Scientist: The target is a DUF86 domain-containing protein from Saprospirales: MDNKIKQSLFDIENSIETVGEFMKEVNSFDEYLKHKMLRRAIEREIEIIGEAMNRILRVYPDIKIPDARKIIATRNKIIHGYDEVDDVVIYVIATKHLKDLRDSISKL

The starting antibody Fv, numbered sequentially along each chain, is: VH: EVQLVESGGGLVQPGGSLRLSCAASGFTFSNYYMHWVRQAPGKGLEWVAVVYPRSGKTNYADSVKGRFTISADTSKNTAYLQMNSLRAEDTAVYYCSRLNFDLDSSLDYWGQGTLVTVSS VL: DIQMTQSPSSLSASVGDRVTITCRASQDISFGLAWYQQKPGKAPKLLIYSADTLQSGVPSRFSGSRSGTDFTLTISSLQPEDFATYYCQQADLFDPSLTFGQGTKVEIK

A model of the two together, with the target as the first chain:
């Protein structure tokens, strides 16, 4: 793997691990919704992941990473300040899609 | 105990209007996507519309877009389906259901259904 | 737009038979595949979510599996109460929507 994207891959791995730690005591969507500070922290970590994915795609536009475009689209909605990103989309990315992402980038 | 109870169905002439209600209890209503799903006599299930009460976000099947409006009133724990410009092909049993994100986006509870008949 | 093609549209079977119903997605689905059972005059009932996980209270003779975009519901030994119509369903949460298969009617032979 090219050294040009090693830092971006590290940023993704680090943020996935951080999301795992933040979500450790959250066992349901109802519980996730109770904690506004947690929700903001998860949104920030997904933003970091989407930004790192953008950097990778600029170097290797044809690289195959599952769900990359969905995560980048979510990051774009967050940074544009829209209320269009449902809390459930963030929750599902954090609890389901990041696991698949971690598995995929570990094989690069 | 989770319960969903539909009401407001009936007989209506083509071009008419009806408003369906889905009264919810036993869960935090605002936290779930609420769906309407219909079933014409002898036919399969057809998705109609969704509302997320927390944000007010909605979406519609192409077959009803522009004619139906879904909404939610969190103070009454009730979802609504306003149906305008009704056609014979809208004749169906209408179910409301909630989408459970912890059950991988499945519909874990359904109401009993309310019959809408569009006929002259 | 994801199409869910369910087959067969109907089948006849006897008590004790092994029954297999398939559902094919036109492309990869991002969220779980669910299976529902519907008896005449009743609302659908969730049987399986995440392609292979049984909902609470569902008998172990029901099972689900996935191979790529092909999904299978199996009833290992059909019982009299299993004569019903079965539907598969996928969800999109980004532009929220649902898509159902056309249904499979399981009838007594």
């Amino acid at each position: 793997m090219d050294n040009k994207i090693k830092q971006s891959l590290f940023d993704i791995e680090n943020s996935i691990e951080t999301v795992g730690e933040f979500m450790k005591e959250v066992n349901s969507f109802d519980e996730y919704l109770k904690h506004k500070m947690l929700r903001r922290a998860i949104e920030r970590e997904i933003e970091i992941i989407g930004e790192a994915m953008n950097r990778i795609l600029r170097v290797y536009p044809d690289i195959k990473i599952p769900d990359a475009r969905k995560i980048i689209a979510t990051r774009n909605k967050i940074i544009h300040g829209y209320d269009e990103v449902d809390d459930v989309v963030i929750y599902v990315i954090a609890t389901k899609h990041l696991k698949d992402l971690r598995d995929s980038i570990s094989k690069l | 105990e989770v319960q969903l109870v539909e009401s407001g169905g009936g007989l209506v002439q083509p071009g008419g209007s009806l408003r369906l209600s889905c009264a919810a209890s036993g869960f935090t209503f605002s936290n779930y996507y609420m769906h309407w799903v219909r079933q014409a006599p002898g036919k399969g299930l057809e998705w109609v519309a969704v509302v997320y009460p927390r944000s007010g976000k909605t979406n519609y099947a192409d077959s009803v877009k522009g004619r139906f409006t879904i909404s939610a009133d969190t103070s009454k724990n009730t979802a609504y389906l306003q149906m305008n410009s009704l056609r014979a092909e809208d004749t169906a049993v209408y179910y409301c259901s909630r989408l459970n994100f912890d059950l991988d986006s499945s519909l874990d509870y359904w109401g009993q259904g309310t019959l809408v008949t569009v006929s002259s | 737009d994801i199409q869910m093609t369910q087959s067969p549209s109907s089948l006849s079977a006897s008590v004790g038979d092994r029954v297999t119903i398939t559902c094919r997605a036109s492309q990869d689905i991002s969220f779980g595949l669910a299976w529902y059972q519907q008896k005449p005059g009743k609302a659908p009932k969730l049987l399986i979510y995440s392609a292979d996980t049984l909902q609470s209270g569902v008998p172990s003779r029901f099972s689900g599996s996935r191979s790529g975009t092909d999904f299978t519901l199996t009833i290992s030994s059909l019982q009299p109460e299993d004569f019903a119509t079965y539907y598969c369903q996928q969800a999109d949460l980004f532009d929220p929507s649902l898509t159902f298969g056309q249904g499979t009617k399981v009838e007594i032979k």

Colleague: Every structure and outcome here is a computed prediction, with no laboratory measurement behind it.

Scientist: What does VL G32L, in CDR-L1, do?

Colleague: Predicted binding is reduced. The glycine has no steady target contact, and leucine only grazes target K96 and H97. VH D104 gains packing on target K96, but VL F31 loses target V92, so the added bulk may disturb its neighbour.

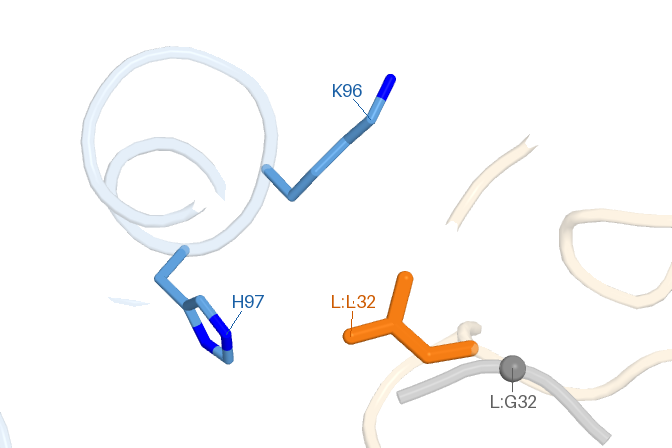
VL G32L near target K96 and H97, with the old side chain gray, the new one orange and target residues blue. Only one of the repeated predictions is pictured each time, with dashes for its possible hydrogen bonds; a bond that most other predictions lack is treated as absent in the text.

Scientist: And VH Y33K in CDR-H1, with VL S30Y/F94D in CDR-L1 and CDR-L3?

Colleague: Predicted binding is greatly reduced, and no reliable pose emerges. In the reference, still the starting design, VH Y33 hydrogen-bonds to target D86 and packs on V88. VL F94 lies against target K70, V89 and I93, while VL S30 hardly engages. Charges probably suit those greasy surfaces poorly, though no substitution is isolated.

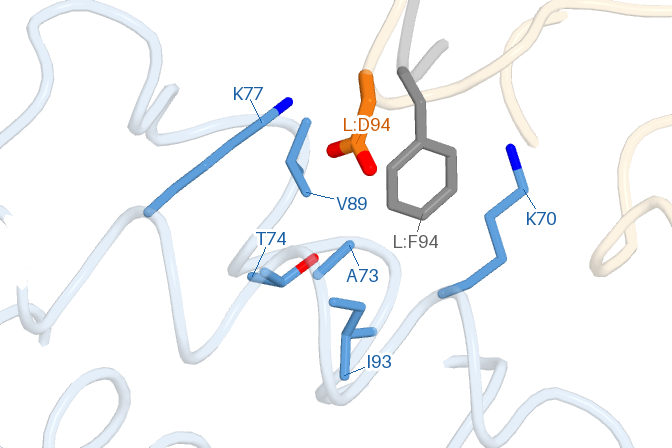
VL F94D with target K70, V89 and I93.

Scientist: What about VL L93I/F94P, both in CDR-L3?

Colleague: The pair reduces predicted binding. Isoleucine packs on target V92, which leucine only brushed, but proline keeps just V89 of the phenylalanine's three target partners. Losing the ring's reach may outweigh the gain.

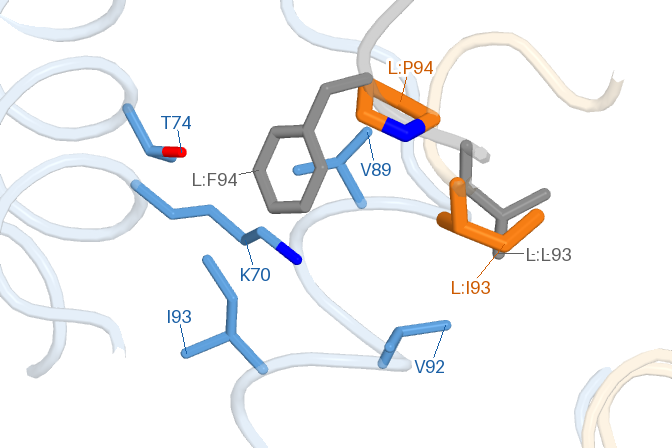
VL L93I/F94P with target K70, V89, V92 and I93.

Scientist: How does VH Y32R/D102F, in CDR-H1 and CDR-H3, fare?

Colleague: Predicted binding is sharply reduced, with no trustworthy pose. VH Y32 was hydrogen-bonded to target D30, and VH D102 to target Y91 and the F29 backbone. Phenylalanine's side chain cannot make such bonds, but either substitution could be responsible.

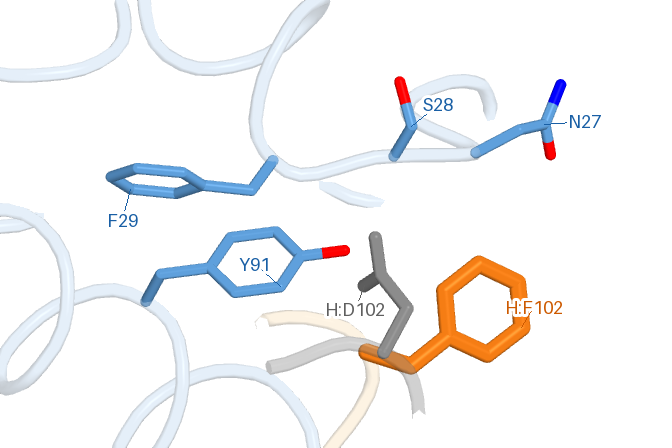
VH D102F with target S28, F29 and Y91.

Scientist: Suppose we combine VH D102E/S106P in CDR-H3 with VL D28Y in CDR-L1.

Colleague: Predicted binding is improved, and this becomes the reference. VL Y28 packs on P66 in a target loop, where aspartate had no steady contact, and VH F101 adds target Y91 and V92. VH E102 gives up the aspartate's hydrogen bonds, VH R54 loses its salt bridge to target D87, and VH position 106 stays out of contact. Better ring packing may compensate, but the credit belongs to the set.

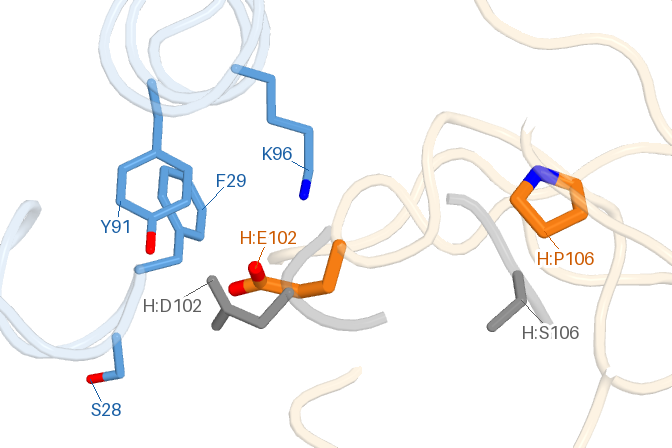
VH D102E/S106P with target S28, F29, Y91 and K96.

Scientist: What happens with VH Y33N/R54L, in CDR-H1 and CDR-H2, plus VL D95E in CDR-L3?

Colleague: Predicted binding is much reduced, and the pose is uncertain. VH Y33 contacted target D86 and V88, VH R54 rested on target L33, and VL D95 sat near the like-charged target D83. Glutamate keeps that charge, while asparagine gives up the ring, one plausible cause.

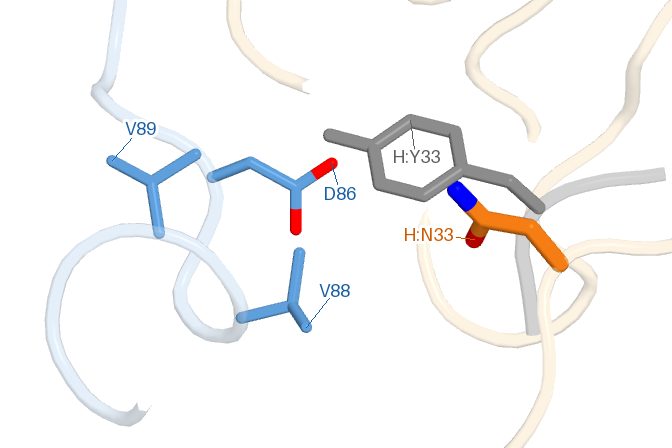
VH Y33N with target D86, V88 and V89.

Scientist: And VH Y33R/F101R, in CDR-H1 and CDR-H3, with VL F31Y in CDR-L1?

Colleague: Again predicted binding is greatly reduced, without a dependable pose. VH F101 covered target F29, V88, Y91 and V92, with VH Y33 also on V88 and VL F31 on V92. Two arginines probably fit this hydrophobic helical surface badly, and they obscure any effect of the added hydroxyl.

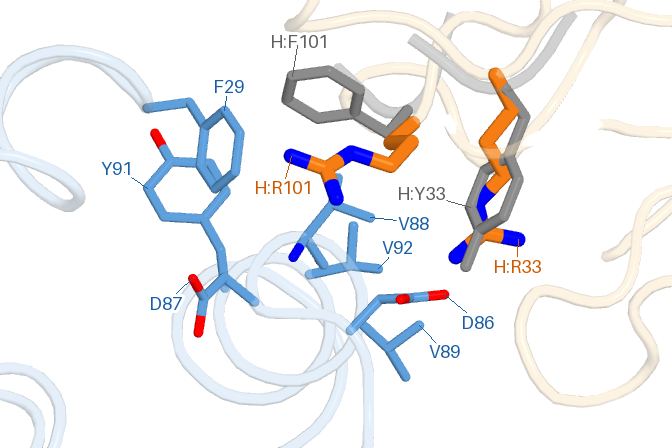
VH Y33R/F101R laid onto the reference pose, with target F29, D86, V88, Y91 and V92.

Scientist: What of VH Y52L in CDR-H2 with VL D95R in CDR-L3?

Colleague: That brings a large reduction in predicted binding. The tyrosine packed on target D86 and V88, which leucine scarcely reaches, and VH S55 loses its hydrogen bond to target D86. VL R95 removes the like-charge pairing with target D83 but finds no steady partner. The loosened hold around target D86 seems the likelier cause.

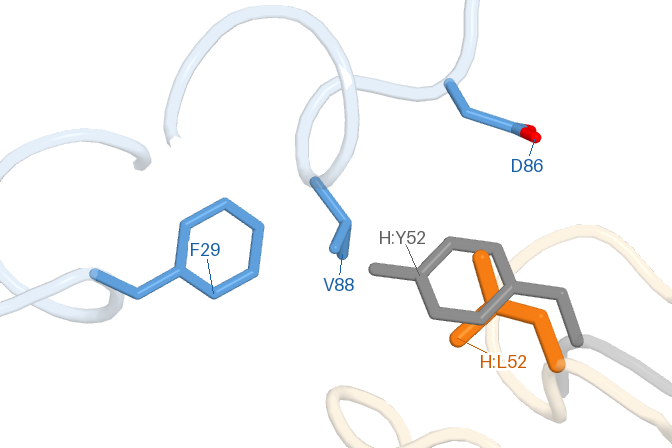
VH Y52L with target F29, D86 and V88.

Scientist: Take VH K57E alone, in CDR-H2.

Colleague: It reduces predicted binding. The lysine's salt bridge to target D86 gives way to two neighbouring negative charges. VH Y33 also loses its bond to that aspartate, although VH E102 gains one to target Y91. This acidic target loop appears to prefer a positive partner.

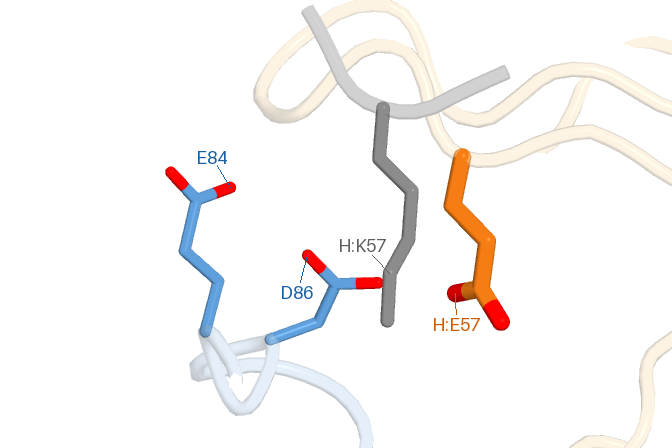
VH K57E with target E84 and D86.

Scientist: How about VH D104Y/S105N, in CDR-H3?

Colleague: Predicted binding is improved, so both join the reference. The aspartate only skimmed target K96 and H97, whereas tyrosine packs on K96, plausibly along the lysine's hydrocarbon stem. VL F31 also gains that lysine, and VH E102 hydrogen-bonds to target Y91. VH position 105 has no steady contact before or after, and its share is unknown.

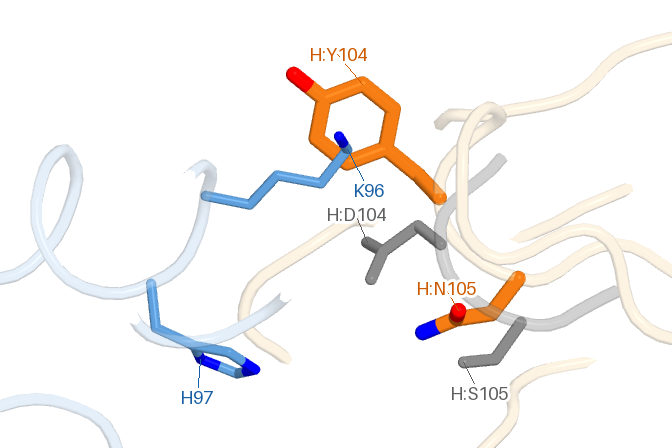
VH D104Y/S105N with target K96 and H97.

Scientist: What does VL P96N, in CDR-L3, do?

Colleague: It improves predicted binding and is carried forward. Neither residue makes steady target contact. VL F94 gains packing on target D67 and VH E102 on target Y91, while VH Y33 loses its bond to target D86. Removing proline's backbone constraint may let the loop settle differently, but the contacts don't establish that.

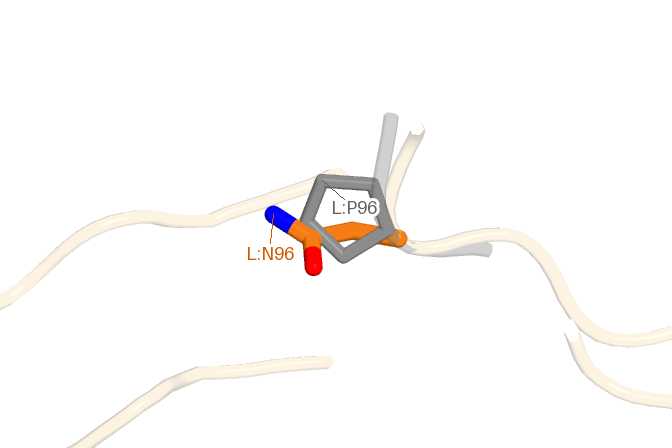
VL P96N, with no target residue close enough to draw.

Scientist: And VH S55I/K57M in CDR-H2, with VL Y28L in CDR-L1?

Colleague: Predicted binding is strongly reduced. Isoleucine packs on target D86 where serine hydrogen-bonded. Methionine loses the lysine's salt bridge to target D86 and its bond to the E84 backbone, and VL L28 loses target P66. Gains elsewhere, including the restored bond from VH Y33 to target D86, don't compensate. Greasy side chains likely suit an acidic loop poorly.

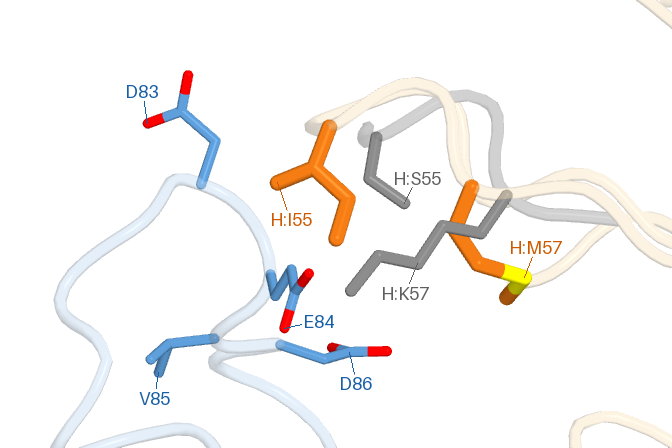
VH S55I/K57M with target D83, E84, V85 and D86.

Scientist: What about VL Q55H, in CDR-L2?

Colleague: Predicted binding is essentially unchanged. Neither side chain engages the target steadily, and the reference keeps glutamine.

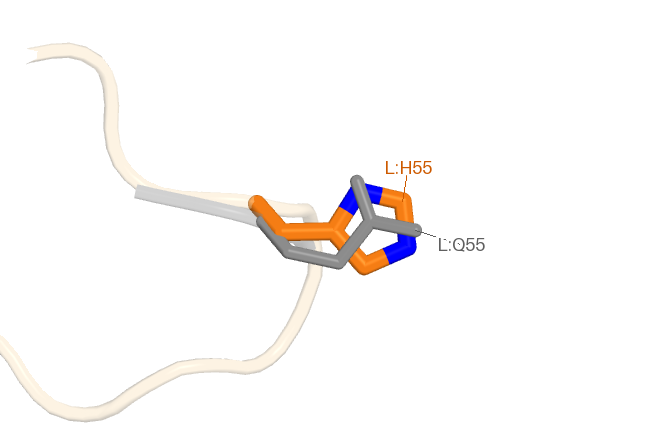
VL Q55H, with no target residue within drawing range.

Scientist: How does VH T28H/S55N, in CDR-H1 and CDR-H2, turn out?

Colleague: Predicted binding is reduced. Histidine, like threonine, just brushes target D30, and asparagine keeps serine's hydrogen bond to target D86. VH K57 loses packing on that aspartate, perhaps through crowding, but other contacts are gained, so the cause is unclear.

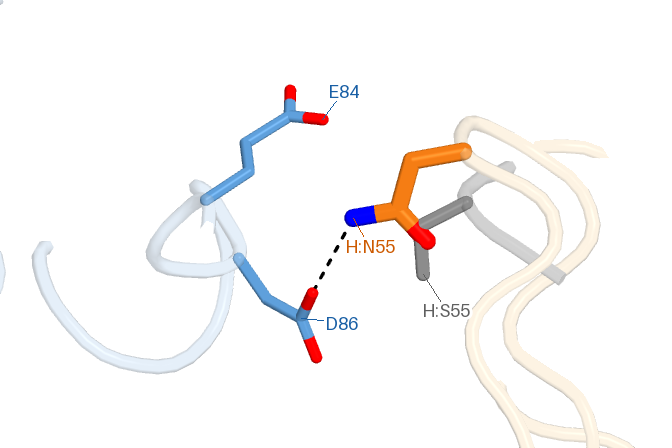
VH S55N with target E84 and D86.

Scientist: Consider VH K57L/E102L, in CDR-H2 and CDR-H3, with VL L93N in CDR-L3.

Colleague: Predicted binding is heavily reduced, leaving no credible pose. The leucines cannot make the salt bridges from VH K57 to target D86 and from VH E102 to target K96, and a polar asparagine replaces the VL leucine on target V92. All three look mismatched, though their shares can't be separated.

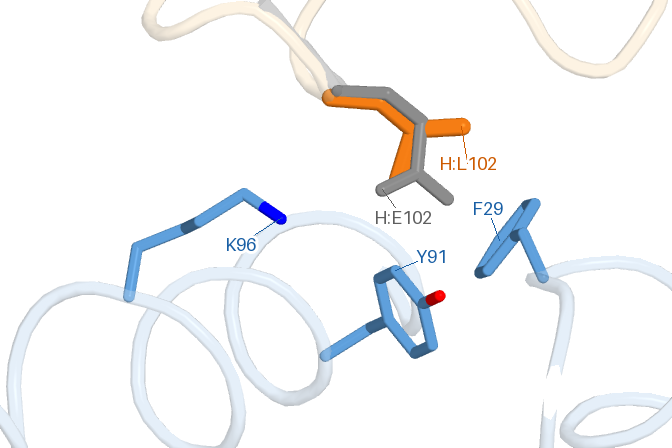
VH E102L laid onto the reference pose, with target F29, Y91 and K96.

Scientist: And VH Y33F/S55G, in CDR-H1 and CDR-H2, with VL F31L in CDR-L1?

Colleague: Predicted binding stays about level, and the reference stands. VH F33 still packs on target V88, suggesting that the ring matters more than the hydroxyl. Glycine drops the bond to target D86, and VL L31 trades target V92, K96 and H97 for packing and a backbone hydrogen bond with D100. VH R54 gains a salt bridge to target D30, so gains may offset losses.

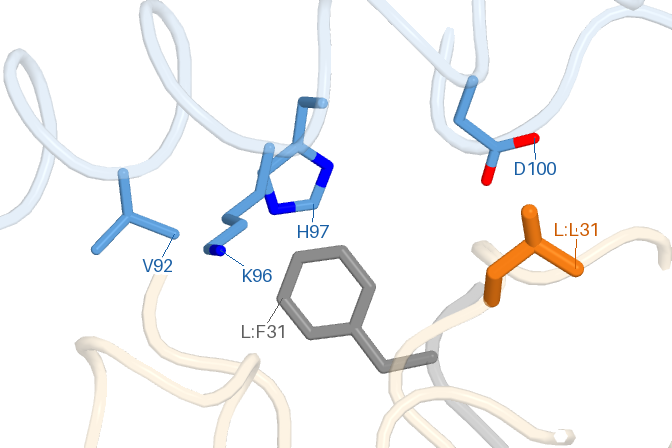
VL F31L with target V92, K96, H97 and D100.

Scientist: What comes of VH N31R/K57E/F101Q, one in each VH CDR?

Colleague: Predicted binding is greatly reduced, and the pose shifts. Arginine loses the asparagine's contacts with target F29 and D30, and glutamate loses target E84 and D86. Glutamine leaves the hydrophobic patch for target K36. VH K57E was already unfavorable alone, and removing the central ring probably compounds it.

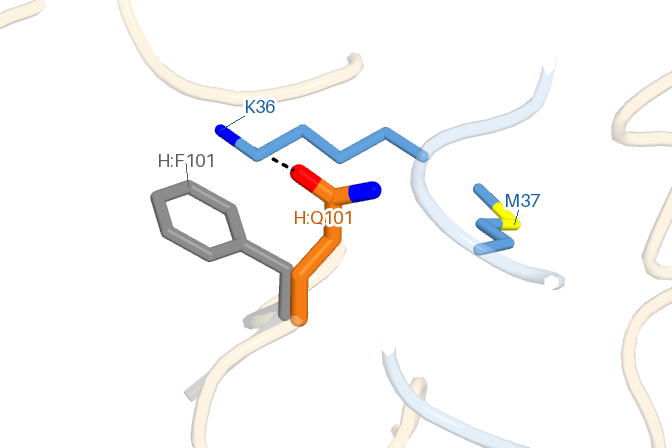
VH F101Q near target K36 and M37, with the old binder laid onto the new pose.

Scientist: Which design is best overall?

Colleague: The reference from round 11, carrying VH D102E/D104Y/S105N/S106P and VL D28Y/P96N. Its predicted binding is greatly improved over the start, and its modelled interface is confident.

Its sequence is: VH: EVQLVESGGGLVQPGGSLRLSCAASGFTFSNYYMHWVRQAPGKGLEWVAVVYPRSGKTNYADSVKGRFTISADTSKNTAYLQMNSLRAEDTAVYYCSRLNFELYNPLDYWGQGTLVTVSS VL: DIQMTQSPSSLSASVGDRVTITCRASQYISFGLAWYQQKPGKAPKLLIYSADTLQSGVPSRFSGSRSGTDFTLTISSLQPEDFATYYCQQADLFDNSLTFGQGTKVEIK

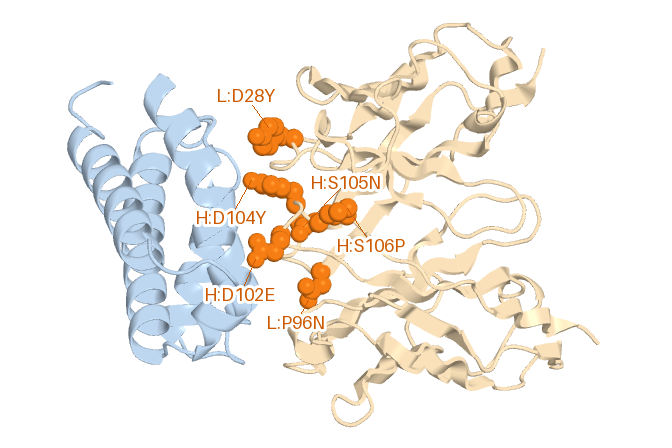
The whole final complex, with the target pale blue, the binder pale orange and side chains that differ from the start as orange spheres.

Scientist: So what does this target want from a binder?

Colleague: The predictions favor aromatic rings on its helical surface: VH F101 over target F29, V88, Y91 and V92, rings at VH 33 and 52 beside target V88, and VL F94 against target K70 and I93. At the edges they favor VH Y104 on target K96 and VL Y28 on target P66, though both arrived with other substitutions.

Around that packing they favor matched charges, most clearly VH K57 at target D86. The best design also pairs VH E102 with target K96 and VL D92 with target K70. Small residues suit VH 55 and VL 32, and asparagine does better than proline at VL 96.

They disfavor charged or small polar replacements for the core rings, an acid facing target D86, and hydrophobic residues in place of the salt bridges. Most of those warnings come from combined substitutions, so they are firmer as patterns than as rules for single positions.